Student: The starting design is an antibody Fv: VH: QVQLVQSGAEVKKPGASVKVSCKAFGYDFLGSPIHWVRQAPGQGLEWVGWIYPHKGRTRYAQKFQGRVTMTRDTSISTAYMELSRLRSDDTAVYYCARYSVTGPKFSLSWGQGTMVTVSS VL: DIQMTQSPSSVSASVGDRVTIACQASQYINNFLNWYQQRPGKAPQLLIYAASKLESGVPSRFSGSGSGTDFTLTINSLQPEDFATYYCQQNKNSPLTFGGGTKLEIK

Its target is DOPA 4,5-dioxygenase: MTAPRTYKYNSELAPKGFPREFDAHIYFDDSTRSFAASLREKALSAFQGQQVFTGELIPDAVGPHTQPMFEINFPRPLFTDVVLWLVRERGDLSVLVHQLTGDDHYDHTQAALRMGPQVALNYAAL

The two are predicted to dock like this:
Amino acid sequence: MTAPRTYKYNSELAPKGFPREFDAHIYFDDSTRSFAASLREKALSAFQGQQVFTGELIPDAVGPHTQPMFEINFPRPLFTDVVLWLVRERGDLSVLVHQLTGDDHYDHTQAALRMGPQVALNYAAL
Amino acid sequence: QVQLVQSGAEVKKPGASVKVSCKAFGYDFLGSPIHWVRQAPGQGLEWVGWIYPHKGRTRYAQKFQGRVTMTRDTSISTAYMELSRLRSDDTAVYYCARYSVTGPKFSLSWGQGTMVTVSS
Amino acid sequence: DIQMTQSPSSVSASVGDRVTIACQASQYINNFLNWYQQRPGKAPQLLIYAASKLESGVPSRFSGSGSGTDFTLTINSLQPEDFATYYCQQNKNSPLTFGGGTKLEIK
Repeated sequence: MTAPRTYKYNSELAPKGFPREFDAHIYFDDSTRSFAASLREKALSAFQGQQVFTGELIPDAVGPHTQPMFEINFPRPLFTDVVLWLVRERGDLSVLVHQLTGDDHYDHTQAALRMGPQVALNYAAL
Repeated sequence: QVQLVQSGAEVKKPGASVKVSCKAFGYDFLGSPIHWVRQAPGQGLEWVGWIYPHKGRTRYAQKFQGRVTMTRDTSISTAYMELSRLRSDDTAVYYCARYSVTGPKFSLSWGQGTMVTVSS
Repeated sequence: DIQMTQSPSSVSASVGDRVTIACQASQYINNFLNWYQQRPGKAPQLLIYAASKLESGVPSRFSGSGSGTDFTLTINSLQPEDFATYYCQQNKNSPLTFGGGTKLEIK
């Protein structure tokens, strides 16, 4: 098997004045933990060789996220591919997609898109 | 194969600090949390905290808040745990461990441990 | 925090014996429980995950059972290499917490 190319954040790859990249946070709970793990494996396969970073399941609330989640980080040219993939594959999981502009509060409010049931964010942790 | 290689044993005096390193091999370092767990001689395992290397976010056990700092250097796939204001009861083996999920398996893969001895 | 209570703290047994080790969680953890084996001077190694599933390479004399709050590790027909310390560990929530350990000693 070939090892997938992992995407690393590199601000020099983004055009000046544009959002440099996006995060998608895929939330889960005890009852959906196995589905989330399977979805993550599908994401690794679907985006193998592309500049898509897929993180491990984090079974904790961390930062502004009030539920367990894993993330998919991707550049602007892959926005449509990743977002539409999540629409098709996320099942009942909630997803937060947001830009990375350098302003965390803006990114998680005005620059955010949501799929499925809303997950409350801890904005004080931004 | 996943492997975590830790720095060598340390002997410190009370009040000093120690920084233990943990170099990762065989997996995507950015994508998996690294947990730190310690074990005093003859005692059980005690969770210290974790770091998520991609974003550098951390979570510490309340007992260690204010004394522990976890960092990483993504260019060399290495995590660090620094514990300050050492006391004799900080004498322990300190482990780093990679948290990973494969299907239903949620597990830690452990480094070899680093003995930290705090004595006057 | 989820507290893990493990019993007994030690067991003295002979090669060929059957040993059981209990682990109880302070709240419901479904099957999010691992068992680790730690030999003297070594890091812990995964033995059982998801309460009952054997890690690759683990002999079939090891088995795990339970769900919810009560869990058991069973070792049938002890072998000399099984004399070690055993820890349960919940992975439902941080902080990840461990049982106090069960030291298995040769009689």

How does the antibody sit on it?

Tutor: It has no reliably predicted position. The structures here, and the binding verdicts drawn from their interfaces, are computed rather than measured. Antibody residues carry HC or LC for heavy or light chain, numbered sequentially along each; all others belong to the target. Each variant is built on, and compared with, the best design so far, the incumbent.

Student: What does HC valine 101 to arginine do?

Tutor: It is predicted to impair binding. Neither version of this CDR-H3 residue gives a dependable pose, so contacts cannot say why.

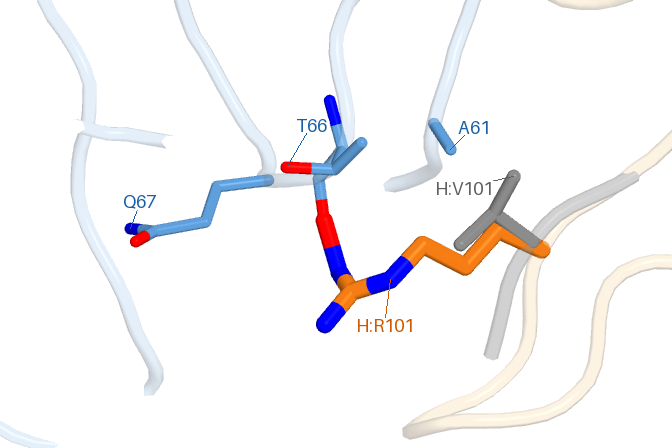
HC valine 101 (gray) to arginine (orange), with the old binder laid onto the new pose and target Ala61, Thr66 and Gln67 in blue. The close-ups each come from a single predicted structure, whose polar contacts are dashed; the text goes by what most predictions agree on, which may be fewer bonds.

Student: And HC tyrosine 52 to asparagine, in CDR-H2?

Tutor: Predicted affinity falls. An aromatic ring is gone, but placement is uncertain before and after, leaving the cause open.

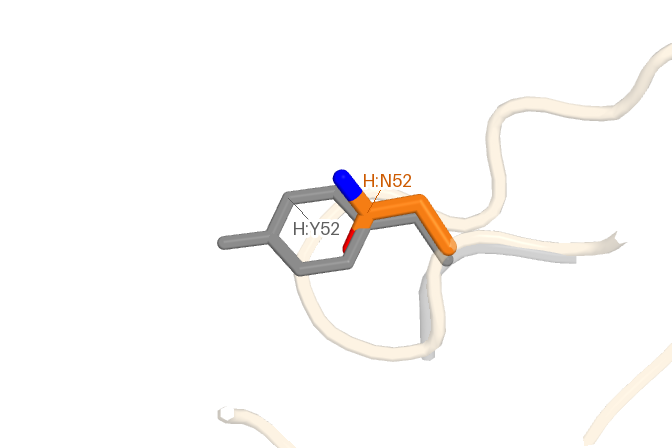
HC tyrosine 52 to asparagine, with the old binder laid onto the new pose and no target residue near enough to draw.

Student: What about HC glycine 31 to alanine, in CDR-H1?

Tutor: This is predicted to improve binding, and the variant becomes the incumbent. A defined pose appears, with the alanine against Phe53 and its backbone hydrogen-bonded to that of Glu56. The methyl group probably supplies a small hydrophobic contact while restraining a loop that glycine leaves flexible.

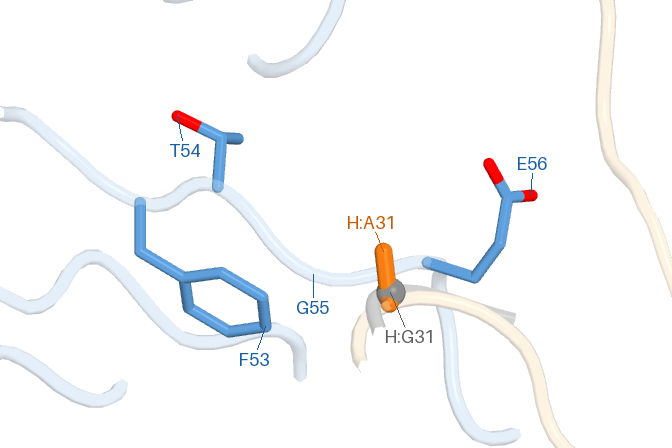
HC glycine 31 to alanine, with target Phe53, Thr54, Gly55 and Glu56.

Student: How does HC aspartate 28 to asparagine fare?

Tutor: Predicted affinity holds about level, so the incumbent stays. Either side chain only grazes Phe53, suggesting that the charge at this CDR-H1 position matters little.

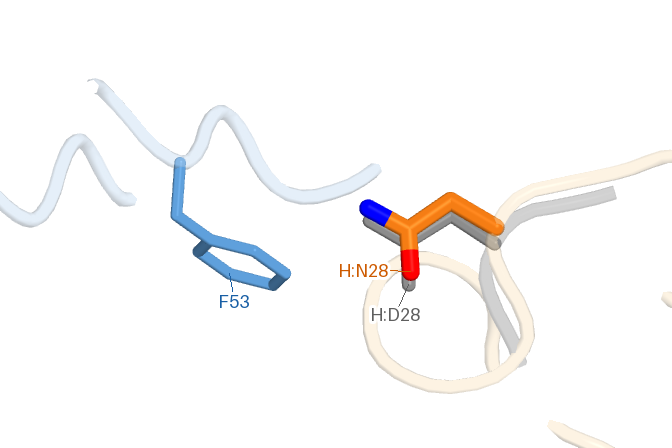
HC aspartate 28 to asparagine, with target Phe53.

Student: And HC serine 100 to proline, in CDR-H3?

Tutor: It underperforms in silico. The serine brushes Glu56, whereas proline makes no consistent contact. HC Ser32 gains packing and a hydrogen bond with Glu56, but LC Asn91 loses a hydrogen bond to Arg33. Proline's rigid backbone may reshape the loop and disturb its neighbors.

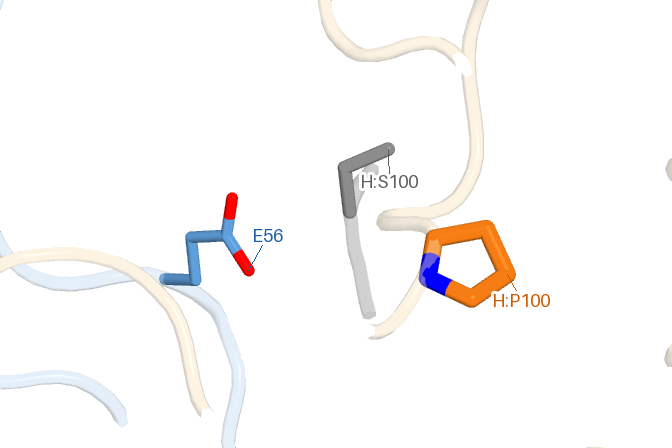
HC serine 100 to proline, with target Glu56.

Student: What happens with HC glycine 103 to tyrosine?

Tutor: Predicted affinity falls sharply. This CDR-H3 glycine lightly touches Ala37 on a target helix, and with tyrosine the antibody can no longer be placed reliably. There may be no room for a ring, or the loop may need glycine's backbone freedom.

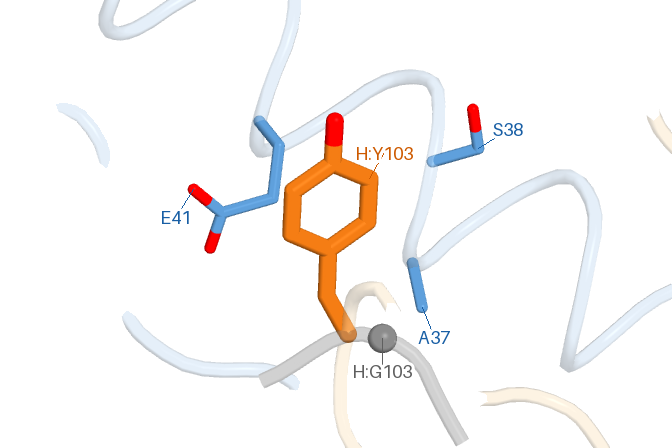
HC glycine 103 to tyrosine, with target Ala37, Ser38 and Glu41.

Student: What about HC alanine 31 to glutamine?

Tutor: The replacement is predicted to impair binding. Glutamine keeps the Phe53 packing and the Glu56 backbone bond, and adds hydrogen bonds to Arg40 and the backbone of Thr54. The contacts alone do not explain the decline; perhaps immobilizing and desolvating a long polar side chain costs more than those bonds repay.

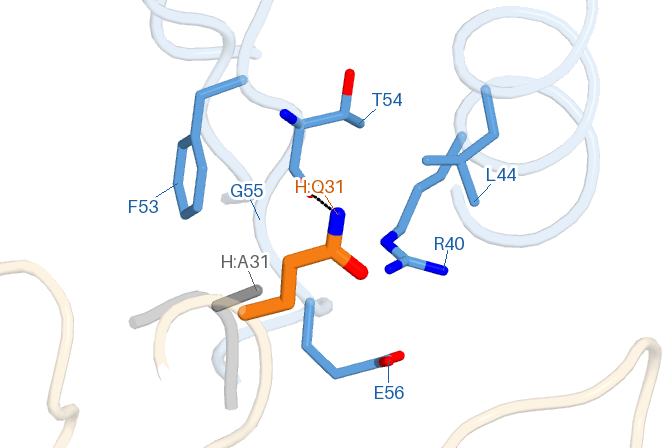
HC alanine 31 to glutamine, with target Arg40, Phe53, Thr54 and Glu56.

Student: And LC lysine 92 to asparagine, in CDR-L3?

Tutor: It underperforms badly in silico. The lysine lies against Asp30 and forms a salt bridge with it, while its backbone hydrogen-bonds to Arg33. With asparagine the pose becomes uncertain. A short, neutral side chain presumably cannot replace that charge pairing on the target helix.

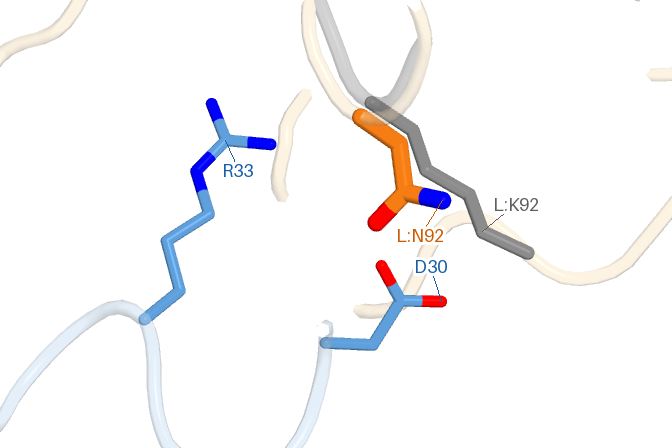
LC lysine 92 to asparagine, laid onto the earlier design's pose, with target Asp30 and Arg33.

Student: What does HC lysine 55 to arginine do?

Tutor: Predicted binding is essentially unchanged, and lysine stays. In CDR-H2 it forms a salt bridge with Asp23. Arginine keeps that, bridges to Glu71, and packs against and hydrogen-bonds to Tyr9. The additions bring no evident benefit, so either positive side chain seems adequate beside these acidic strand residues.

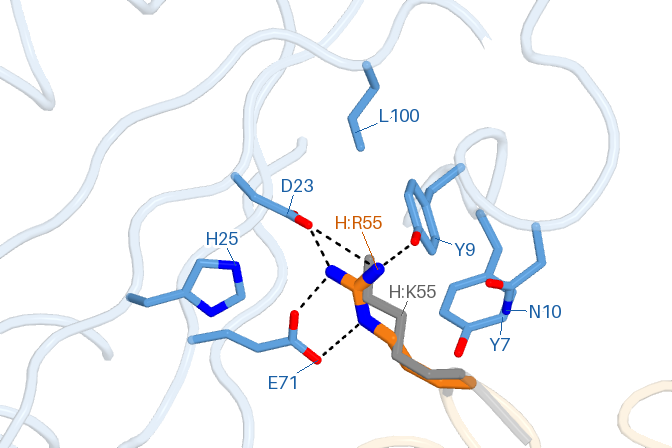
HC lysine 55 to arginine, with target Tyr9, Asp23 and Glu71.

Student: How about HC arginine 57 to glycine together with LC lysine 92 to methionine?

Tutor: Together they lower predicted affinity. In the incumbent, the arginine rests on Val62 and the lysine pairs with Asp30; the variant has no trustworthy pose. Glycine removes a packing side chain and methionine removes a charge, but their shares of the loss cannot be separated.

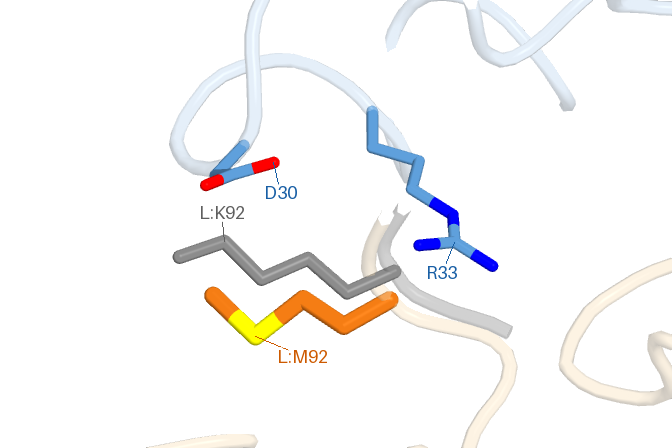
LC lysine 92 to methionine, with target Asp30 and Arg33.

Student: And LC phenylalanine 32 to glutamate, in CDR-L1?

Tutor: That is predicted to impair binding severely. The ring lies against Asp30 and Arg33, and with glutamate no convincing pose remains. Although glutamate could in principle pair with Arg33, it gives up a broad packing surface and may be repelled by Asp30.

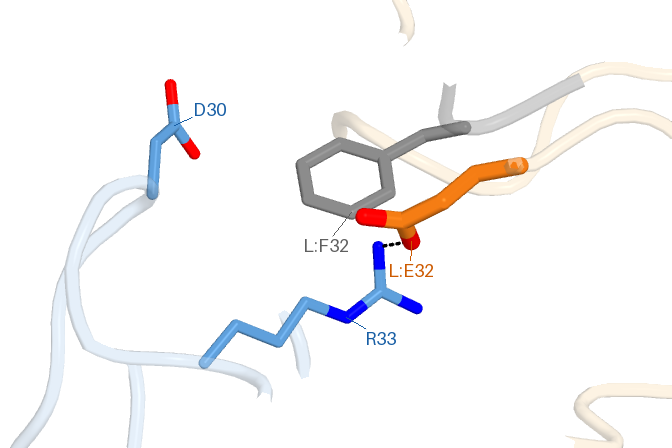
LC phenylalanine 32 to glutamate, with target Asp30 and Arg33.

Student: What about HC arginine 57 to tryptophan?

Tutor: Predicted affinity rises greatly, making this the incumbent. Where arginine in CDR-H2 meets only Val62, tryptophan packs against Ile58, Val62, His65 and Met69. Its broad ring appears to suit this largely nonpolar patch. Elsewhere, HC Lys55 now packs against Glu71, and HC Tyr99 against Glu56.

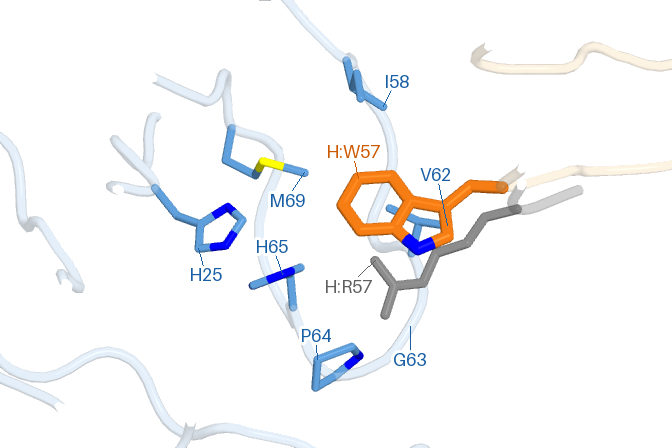
HC arginine 57 to tryptophan, with target Ile58, Val62, His65 and Met69.

Student: How does HC alanine 31 to tyrosine compare?

Tutor: It underperforms by a wide margin in silico. Tyrosine retains alanine's contacts, adds packing with Thr54, Gly55 and Glu71, and hydrogen-bonds to Arg5. However, the antibody shifts: HC Leu30 and HC His54 lose their packing with Phe53, as does HC Lys55 with Glu71. Taken with glutamine, this suggests that the position suits a small side chain, whatever a larger one can reach.

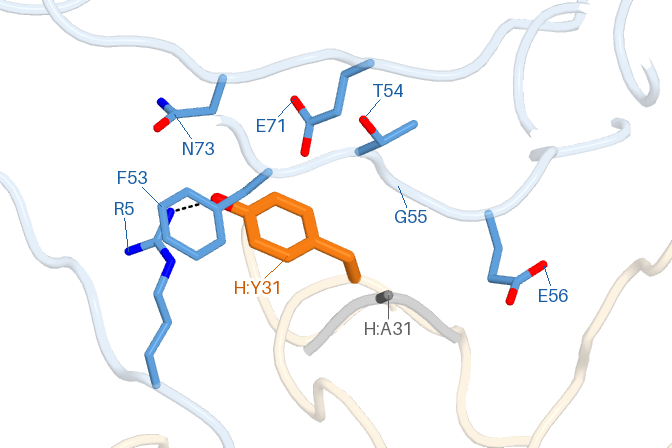
HC alanine 31 to tyrosine, with target Arg5, Phe53, Thr54, Gly55, Glu56 and Glu71.

Student: And HC serine 32 to asparagine with HC phenylalanine 106 to glutamate?

Tutor: The pair is predicted to improve binding, and both replacements are kept. At HC position 32, either residue just skims Glu56. In CDR-H3, phenylalanine's packing against Arg33 and Leu57 gives way to a salt bridge between glutamate and Arg33, while LC Asn91 loses a hydrogen bond to that arginine. The new charge pair is a plausible contributor, but neither replacement is assessed alone, so neither can take the credit.

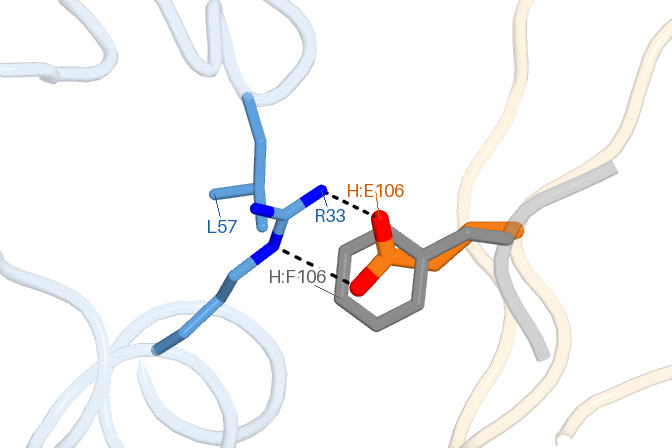
HC phenylalanine 106 to glutamate, with target Arg33 and Leu57.

Student: What does HC tryptophan 57 to valine do?

Tutor: Predicted affinity falls, so tryptophan stays. Valine still touches Val62 but no longer packs against Ile58, His65 or Met69. Being hydrophobic is apparently not enough without the size to span the patch.

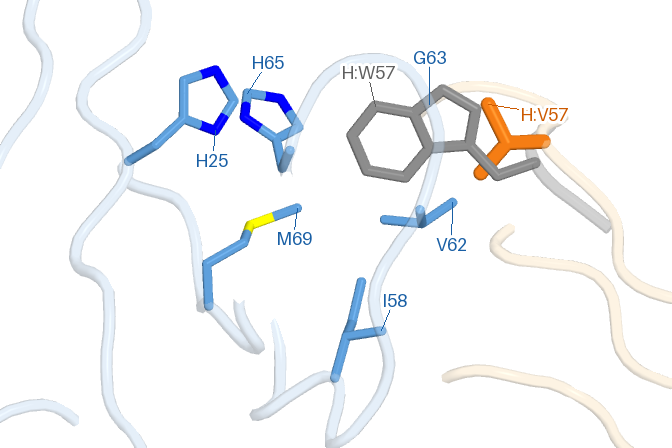
HC tryptophan 57 to valine, with target Ile58, Val62, His65 and Met69.

Student: Which design ranks highest overall?

Tutor: The one combining HC glycine 31 to alanine, HC serine 32 to asparagine, HC arginine 57 to tryptophan and HC phenylalanine 106 to glutamate. It far outperforms the start in silico and has a confidently predicted interface. Its sequence is: VH: QVQLVQSGAEVKKPGASVKVSCKAFGYDFLANPIHWVRQAPGQGLEWVGWIYPHKGWTRYAQKFQGRVTMTRDTSISTAYMELSRLRSDDTAVYYCARYSVTGPKESLSWGQGTMVTVSS VL: DIQMTQSPSSVSASVGDRVTIACQASQYINNFLNWYQQRPGKAPQLLIYAASKLESGVPSRFSGSGSGTDFTLTINSLQPEDFATYYCQQNKNSPLTFGGGTKLEIK

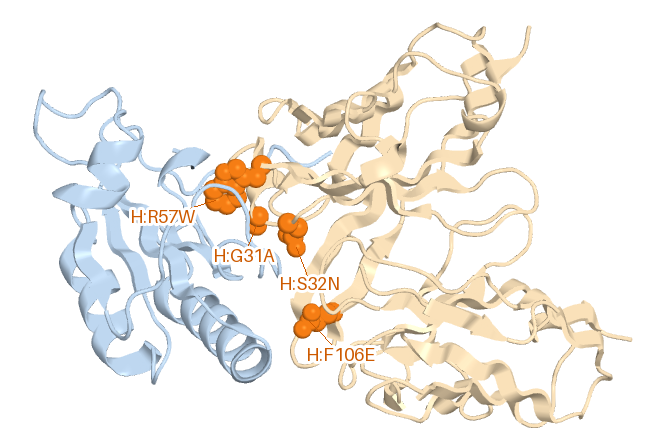
The whole final complex, with the target pale blue, the binder pale orange and side chains that differ from the start as orange spheres.

Student: So what does this target want from a binder?

Tutor: The predictions favor a large aromatic at HC position 57, covering Ile58, Val62, His65 and Met69 alongside HC Trp50. At HC position 31 they favor a small alanine, which joins HC Leu30 and HC His54 around Phe53. HC Pro33, HC Tyr99 and HC Val101 pack around Glu56.

The favored design also matches charges: positive HC Lys55 faces Asp23 and Glu71, positive LC Lys92 faces Asp30, and negative HC Glu106, assessed only with HC Asn32, faces Arg33, which also rests against the ring of LC Phe32. Hydrogen bonds link HC Tyr52 and HC His54 to Glu71, and HC Trp50 and LC Ser94 to Asp60.

The predictions disfavor bulk at HC positions 31 and 103, proline at HC position 100, a small residue at HC position 57, an acid in place of LC Phe32, and losing the lysine at LC position 92. Extra contacts do not by themselves raise predicted affinity, especially when they come at the expense of neighboring ones.